# Minibinder swaps against a MarR family regulator

The target was a bacterial MarR family winged helix-turn-helix transcriptional regulator.

Target sequence: MNIGIKICATAKTIYQHLNKSFLDLNITPEQWIVLNTLCKSPKISQKELSELTQKDQNTIKAIVDKLVVKDLVIRKTNQNDKRAFILSPTKKAKELALICTKIDNIMLDKILSVFKNKNELDYFINKLDNIQKSIENERN

Starting binder: SLRERIYELVGELDPLEEAMARVKEAIREAGGGGERARLERRLQALREERASILPQAIEVYKRLQQ

Co-folded model of the target and the binder:
Amino acid sequence: MNIGIKICATAKTIYQHLNKSFLDLNITPEQWIVLNTLCKSPKISQKELSELTQKDQNTIKAIVDKLVVKDLVIRKTNQNDKRAFILSPTKKAKELALICTKIDNIMLDKILSVFKNKNELDYFINKLDNIQKSIENERN
Amino acid sequence: SLRERIYELVGELDPLEEAMARVKEAIREAGGGGERARLERRLQALREERASILPQAIEVYKRLQQ
Repeated sequence: MNIGIKICATAKTIYQHLNKSFLDLNITPEQWIVLNTLCKSPKISQKELSELTQKDQNTIKAIVDKLVVKDLVIRKTNQNDKRAFILSPTKKAKELALICTKIDNIMLDKILSVFKNKNELDYFINKLDNIQKSIENERN
Repeated sequence: SLRERIYELVGELDPLEEAMARVKEAIREAGGGGERARLERRLQALREERASILPQAIEVYKRLQQ
């Protein structure tokens, strides 16, 4: 029993370790995931950000509101639809992303260290993808 | 400036991470014994160098926000 519990516990361990690393930077791992996505794909709507992060739009709005308060994200009016906003990272956010990316690389180093080679890693990733797809296709 | 210092410190980390990637690949290709042990010591030294620099970048960023 417990492959599902093991996966969840592993994800929790990764999250807790990242959260400790981000405390001095006043950002949570969830906020960082959203911010990093925006840094890589700037000038997008909240709907597009929701799709890229696979988070529901209410969750994205809550995270973006916090990032705006922290001066990490700017909302700009869409020239083609003044009721829609386009999101962009600030200069402060881009500087934070440089540092947070290095923290992510430390975590990646720890995770990758358990794999013998690239083939073993790729096989593991493929299995995670297939597990996720199996669960999401349960509608049938 | 503090901003320039952040970029300088991050710039020192980039070649370290590149070197670590090359050493990790060499470890995977090594058969064992003394060569593997030497490569593992080199990887650990690179990790220690990263550990000495990254906290400085964090501290400078914190000061910039004040």

All structures and binding effects described here came from a structure prediction model, and none was measured in the laboratory.

## 1. Val10Met/Arg50Lys

Val10Met/Arg50Lys came out far behind the starting design in the prediction. On binder helix 1, Met10 kept valine's contact with target Leu98 and reached Ile99. On helix 2, Lys50 still lay against target Ile106 but lacked arginine's salt bridge to Asp109. Binder Glu17 also let go of target Asn105. These changes did not single out a cause, and the start remained the incumbent.

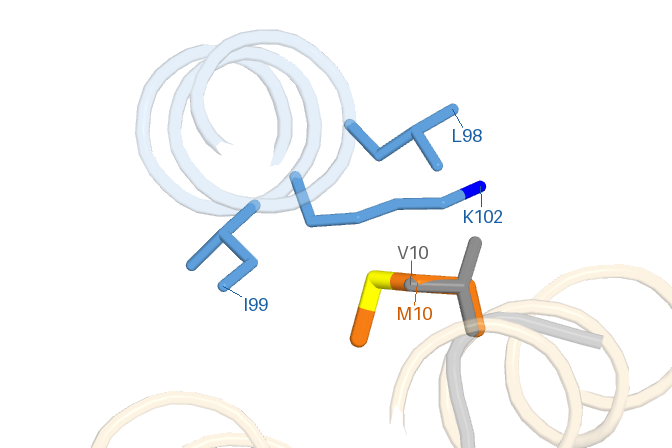
Val10Met beside target Leu98, Ile99 and Lys102, with the old side chain gray, the new one orange and target residues blue. Each close-up shows one of several predicted models, with close polar atoms joined by dashes; the text follows the consensus of the predictions, so the two can differ.

## 2. Asp14Val/Arg50Glu

Asp14Val/Arg50Glu was expected to hurt badly, and the mutant could not be placed reliably on the target. Binder Asp14 and Arg50 had formed salt bridges with target Lys102 and Asp109, respectively. Removing one charge and reversing the other plausibly replaced attraction with repulsion near Asp109.

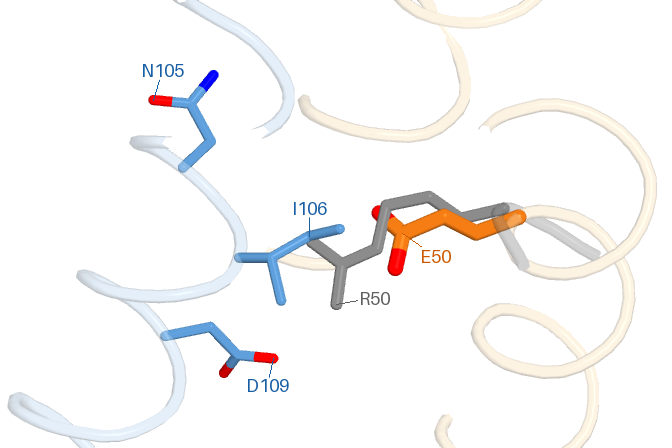
Arg50Glu, overlaid on the earlier design's pose, near target Asn105, Ile106 and Asp109.

## 3. Leu13Met/Tyr61Trp

Leu13Met/Tyr61Trp came out ahead in the prediction and became the incumbent. Met13 rested against target Lys102, as leucine had. On helix 2, Trp61 kept tyrosine's contacts with target Leu25, Leu96 and Ile99 and added Lys92, while binder Ile6 and Ala57 also met Ile99. The larger ring probably covered this hydrophobic patch more fully, although neither swap was tested alone.

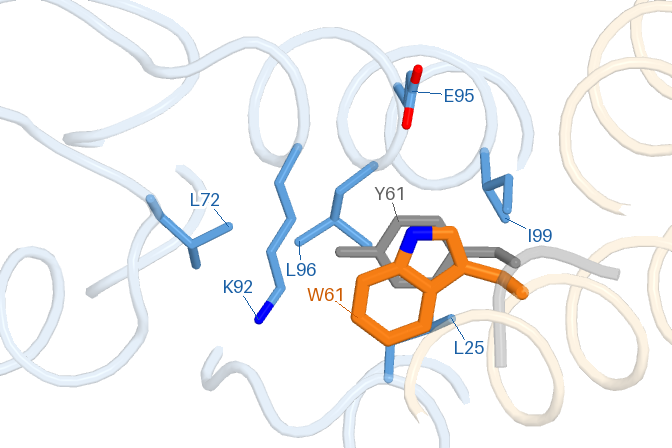
Tyr61Trp among target Leu25, Lys92, Leu96 and Ile99.

## 4. Met13Ile/Glu17Pro/Leu54Met

The Met13Ile/Glu17Pro/Leu54Met mutant was expected to be a weaker binder than the incumbent. Ile13 still touched target Lys102, and Met54 added that residue to leucine's contacts with Ile103 and Ile106. Pro17, however, lost glutamate's salt bridge to Lys102. Proline lacks a backbone amide hydrogen, so it may also have disturbed helix 1.

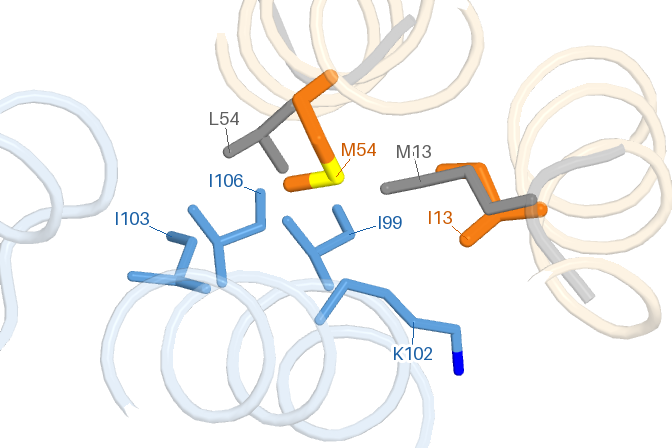
Leu54Met and Met13Ile near target Lys102, Ile103 and Ile106.

## 5. Ile6Arg/Arg47Gly

The prediction put Ile6Arg/Arg47Gly behind the incumbent. Binder position 6 traded hydrophobic contact with target Ile99 for a salt bridge to Glu95, against which binder Arg3 and Tyr7 stopped packing. Gly47 gave up a salt bridge to target Asp109, and its flexibility may have loosened helix 2.

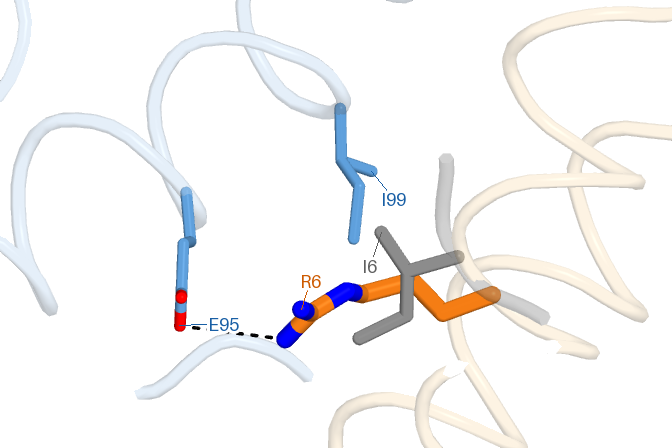
Ile6Arg beside target Glu95 and Ile99.

## 6. Arg3Phe/Lys24His

Arg3Phe/Lys24His, both on helix 1, was expected to hurt considerably. Phe3 leaned on target Glu95 without arginine's salt bridge. His24 touched target Ser113 and made a hydrogen bond to Asp109 where lysine had paired by charge. Both target acids seemed to prefer positive partners at these positions.

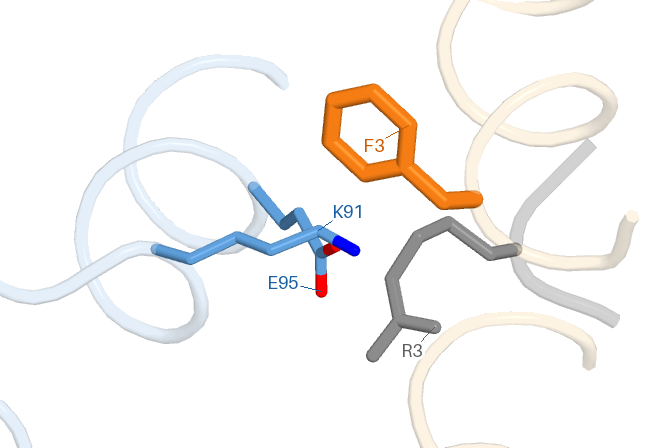
Arg3Phe beside target Lys91 and Glu95.

## 7. Pro15Glu/Ala57Met

Pro15Glu/Ala57Met was expected to help, and both swaps were carried forward. Met57 lay against target Ile99, as alanine had, while neither residue at position 15 held a lasting target contact. Binder Tyr7 and Glu17 gained hydrogen bonds to target Glu95 and Asn105, respectively. Removing proline may have made helix 1 more regular.

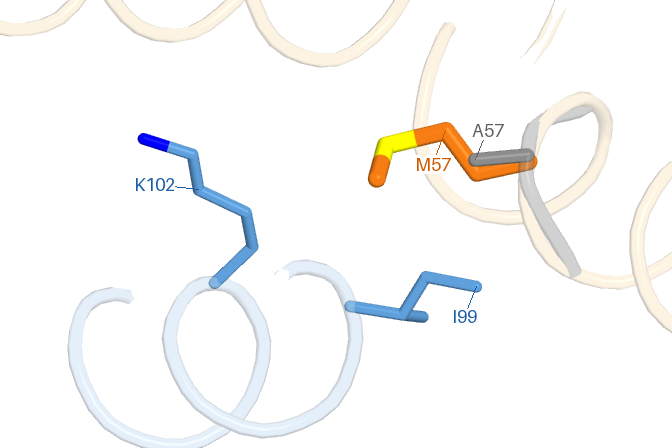
Ala57Met near target Ile99 and Lys102.

## 8. Asp14Thr/Lys62Arg

Asp14Thr/Lys62Arg came out about level in the prediction, so the incumbent stayed. Thr14 replaced a salt bridge to target Lys102 with a hydrogen bond. Arg62 formed a salt bridge with target Asp24, which lysine had only grazed. The two changes may have offset each other, or both may have mattered little.

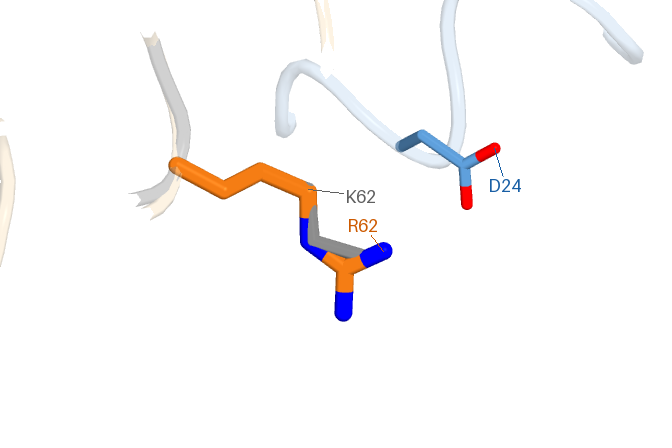
Lys62Arg beside target Asp24.

## 9. Ile53Thr/Met57Ala

Ile53Thr/Met57Ala was expected to make little difference and was not kept. Binder position 53 had no consistent target contact before or after, and Ala57 only brushed target Ile99, where methionine had packed. This suggested that methionine was dispensable and pointed indirectly to Pro15Glu as the useful swap in mutant 7.

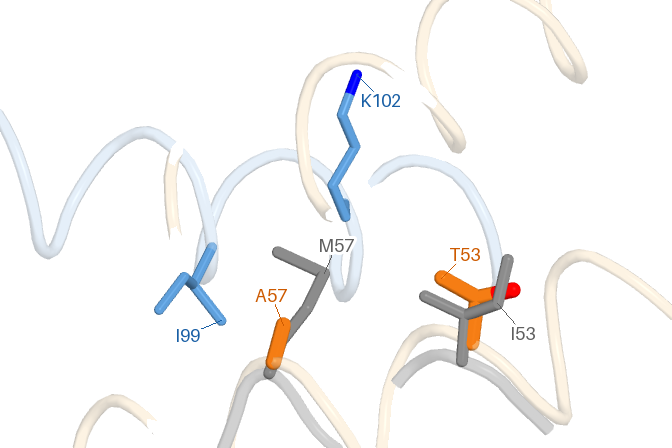
Met57Ala and Ile53Thr with target Ile99 and Lys102.

## 10. Tyr7His/Trp61Ser

With Tyr7His/Trp61Ser, the design was expected to be a much weaker binder. His7 lost tyrosine's hydrogen bond to target Glu95 and scarcely reached Leu98. Ser61 only skimmed target Leu25 and Ile99, abandoning most of the surface tryptophan had covered. Smaller, more polar side chains probably buried too little of this hydrophobic face.

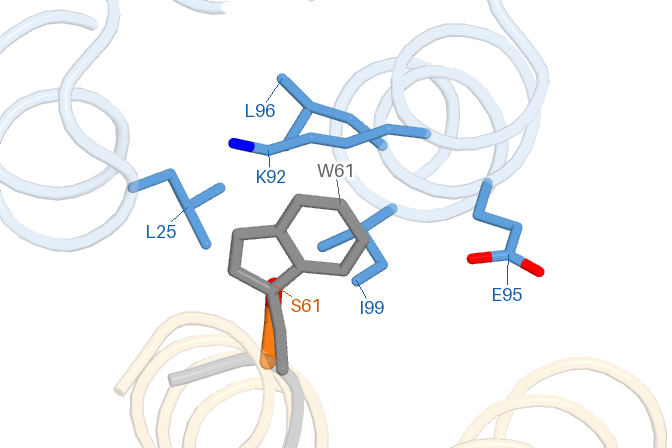
Trp61Ser among target Leu25, Leu96 and Ile99.

## 11. Arg3Glu/Met13Leu/Leu43Glu

Arg3Glu/Met13Leu/Leu43Glu fell far behind in the prediction. Glu3 gained a salt bridge to target Lys91 but put negative charge beside Glu95, arginine's former partner, and binder Tyr7 lost its hydrogen bond there. Leu13 still touched target Lys102. Binder position 43 never engaged the target steadily, though a charge there could have affected the binder's own fold.

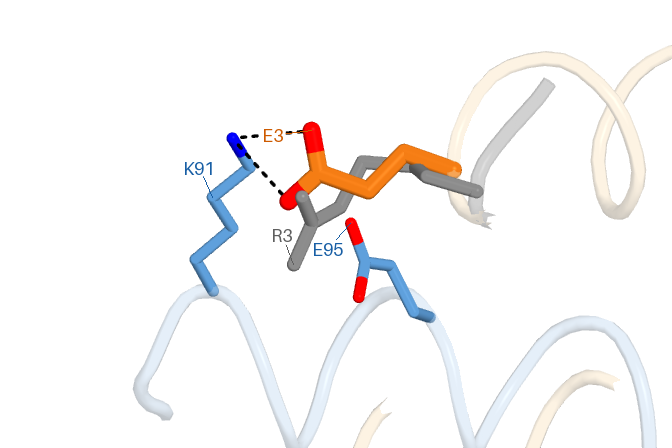
Arg3Glu beside target Lys91 and Glu95.

## 12. Arg3Trp/Asp14Lys

Arg3Trp/Asp14Lys was expected to hurt severely. Trp3 lost the salt bridge to target Glu95 and found no stable contact in exchange. Lys14 hardly met target Lys102, which aspartate had paired with, perhaps because the two lysines repelled each other. Helix 1 appeared to depend on matching the target's charges.

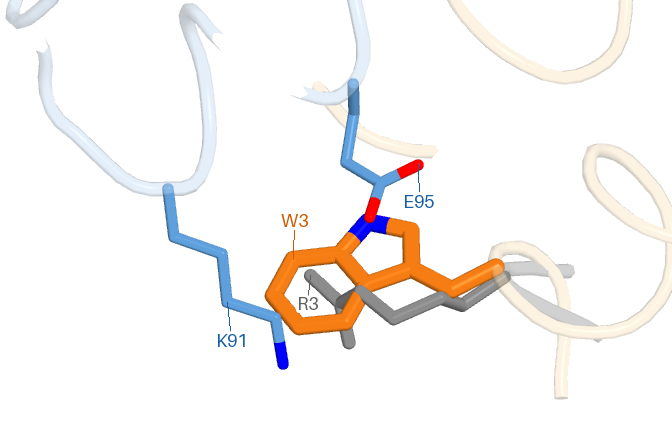
Arg3Trp near target Lys91 and Glu95.

## 13. Tyr7Asp/Arg50Tyr/Trp61Lys

In the prediction, Tyr7Asp/Arg50Tyr/Trp61Lys finished far behind. Asp7 lost tyrosine's contacts with target Glu95 and Leu98. Tyr50 kept target Ile106 and exchanged the Asp109 salt bridge for a hydrogen bond to Asn105. Lys61 still reached target Leu25, Leu96 and Ile99, but not Lys92 or Glu95. Replacing two aromatic rings with charges beside nonpolar surface was the likely cost.

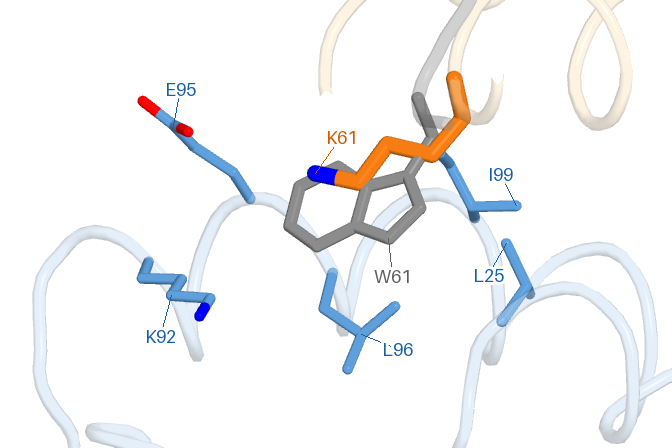
Trp61Lys among target Leu25, Leu96 and Ile99.

## 14. Arg50Leu/Met57Ala/Val60Ala

Expected to be a stronger binder, the Arg50Leu/Met57Ala/Val60Ala mutant became the incumbent. Leu50 gave up the salt bridge to target Asp109 but stayed against Ile106. Ala57 retained contact with target Ile99, and position 60 had no steady target contact either way. Leucine may have suited the nonpolar Ile106 while binder Lys24 and Arg47 still satisfied Asp109, but the gain could not be assigned to one swap.

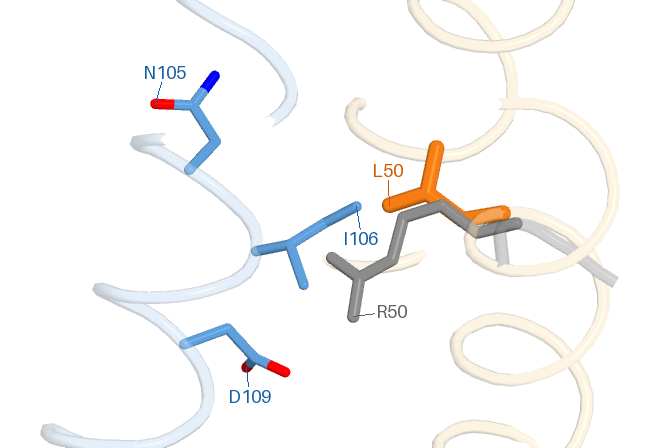
Arg50Leu near target Asn105, Ile106 and Asp109.

## 15. Trp61Phe/Gln65Asn

Trp61Phe/Gln65Asn roughly tied with the incumbent in the prediction and was not adopted. Phe61 touched the same target residues as tryptophan, and Asn65 settled against target Lys92, which glutamine had only brushed. A smaller aromatic ring seemed adequate, at least alongside Asn65.

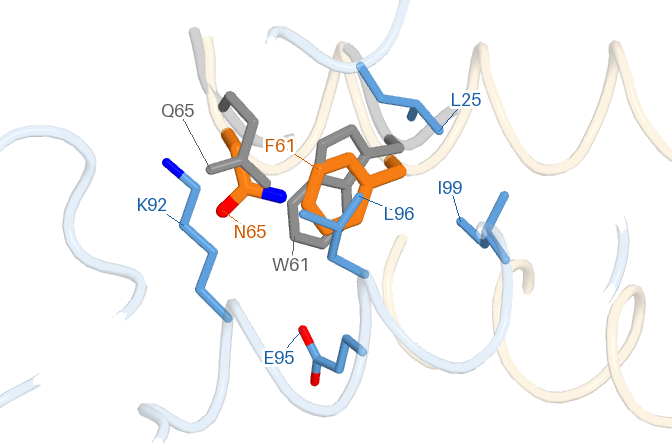
Trp61Phe and Gln65Asn near target Leu25, Lys92, Leu96 and Ile99.

## 16. Asp14Ala/Met20Ser/Ala57Lys

Asp14Ala/Met20Ser/Ala57Lys was expected to hurt greatly, and no dependable binding arrangement emerged. Previously, Asp14 had paired with target Lys102, Met20 had grazed target Asp109, and Ala57 had sat against target Ile99. Removing a salt bridge while placing lysine at a hydrophobic contact was a plausible cause.

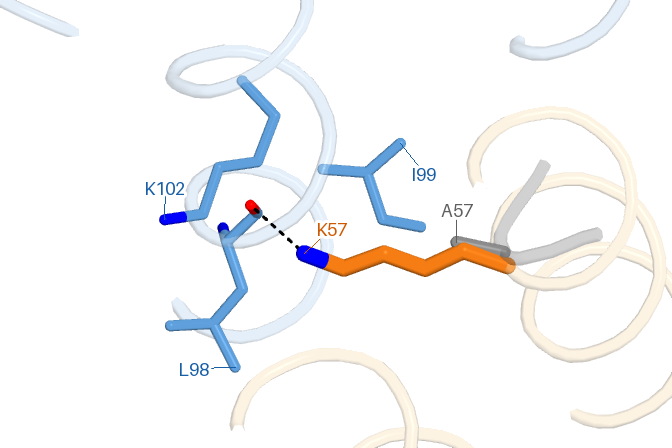
Ala57Lys with target Leu98, Ile99 and Lys102.

## 17. Met13Tyr/Trp61Leu

Met13Tyr/Trp61Leu came out far behind in the prediction. Leu61 kept most of tryptophan's contacts but lost target Lys92. Tyr13 lay against target Lys102 like methionine, yet binder Glu17 lost its salt bridge there and binder Val10 left target Leu98. Tyrosine may have crowded its neighbours, or leucine may have filled its patch less well than a ring.

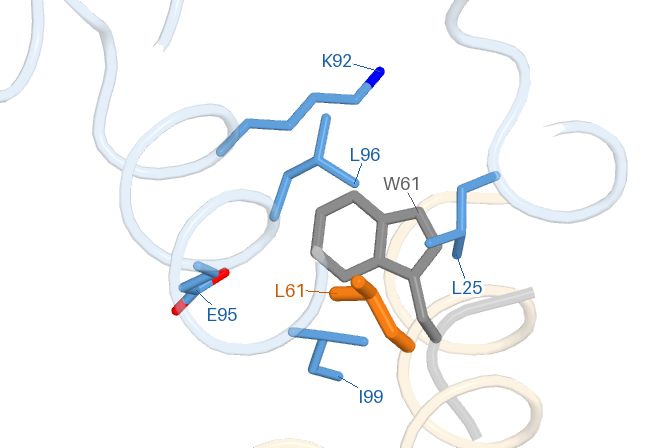
Trp61Leu among target Leu25, Lys92, Leu96 and Ile99.

## What this target wants from a binder

The best design was mutant 14, which came out far ahead of the start in the prediction. It carried Leu13Met/Pro15Glu/Arg50Leu/Val60Ala/Tyr61Trp, with position 57 back at alanine.

Final binder: SLRERIYELVGEMDELEEAMARVKEAIREAGGGGERARLERRLQALREELASILPQAIEAWKRLQQ

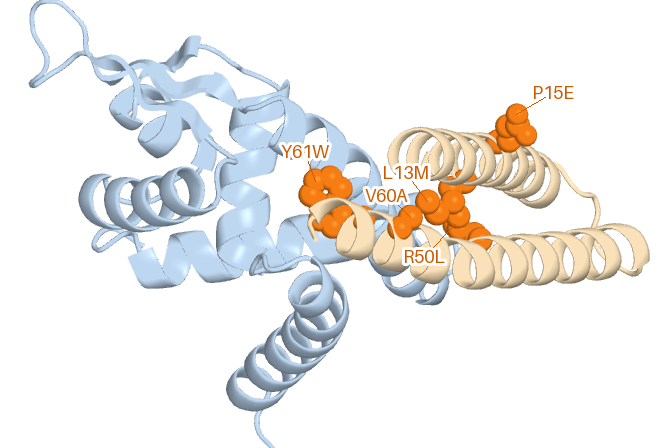
The final complex, with the target pale blue, the binder pale orange and side chains that differ from the start as orange spheres.

The predictions favored a hydrophobic stripe along binder helix 2: an aromatic ring at 61 over target Leu25, Leu96 and Ile99, isoleucine at 58 on Leu25, alanine or methionine at 57 on Ile99, and leucines at 50 and 54 against Ile106. Tryptophan suited position 61, as did phenylalanine alongside Asn65. On helix 1, binder Tyr7 and Val10 covered target Leu98, and binder Met13 rested on target Lys102.

Around this core, they favored complementary charges: binder Arg3 for target Glu95, binder Asp14 and Glu17 for target Lys102, and binder Lys24 and Arg47 for target Asp109.

They disfavored mutants with proline within helix 1, no positive charge at 3, a nonpolar or positive residue at 14, histidine or aspartate at 7, lysine at 57, or a nonaromatic residue at 61. Because every mutant combined swaps, these preferences for individual positions remained inferences.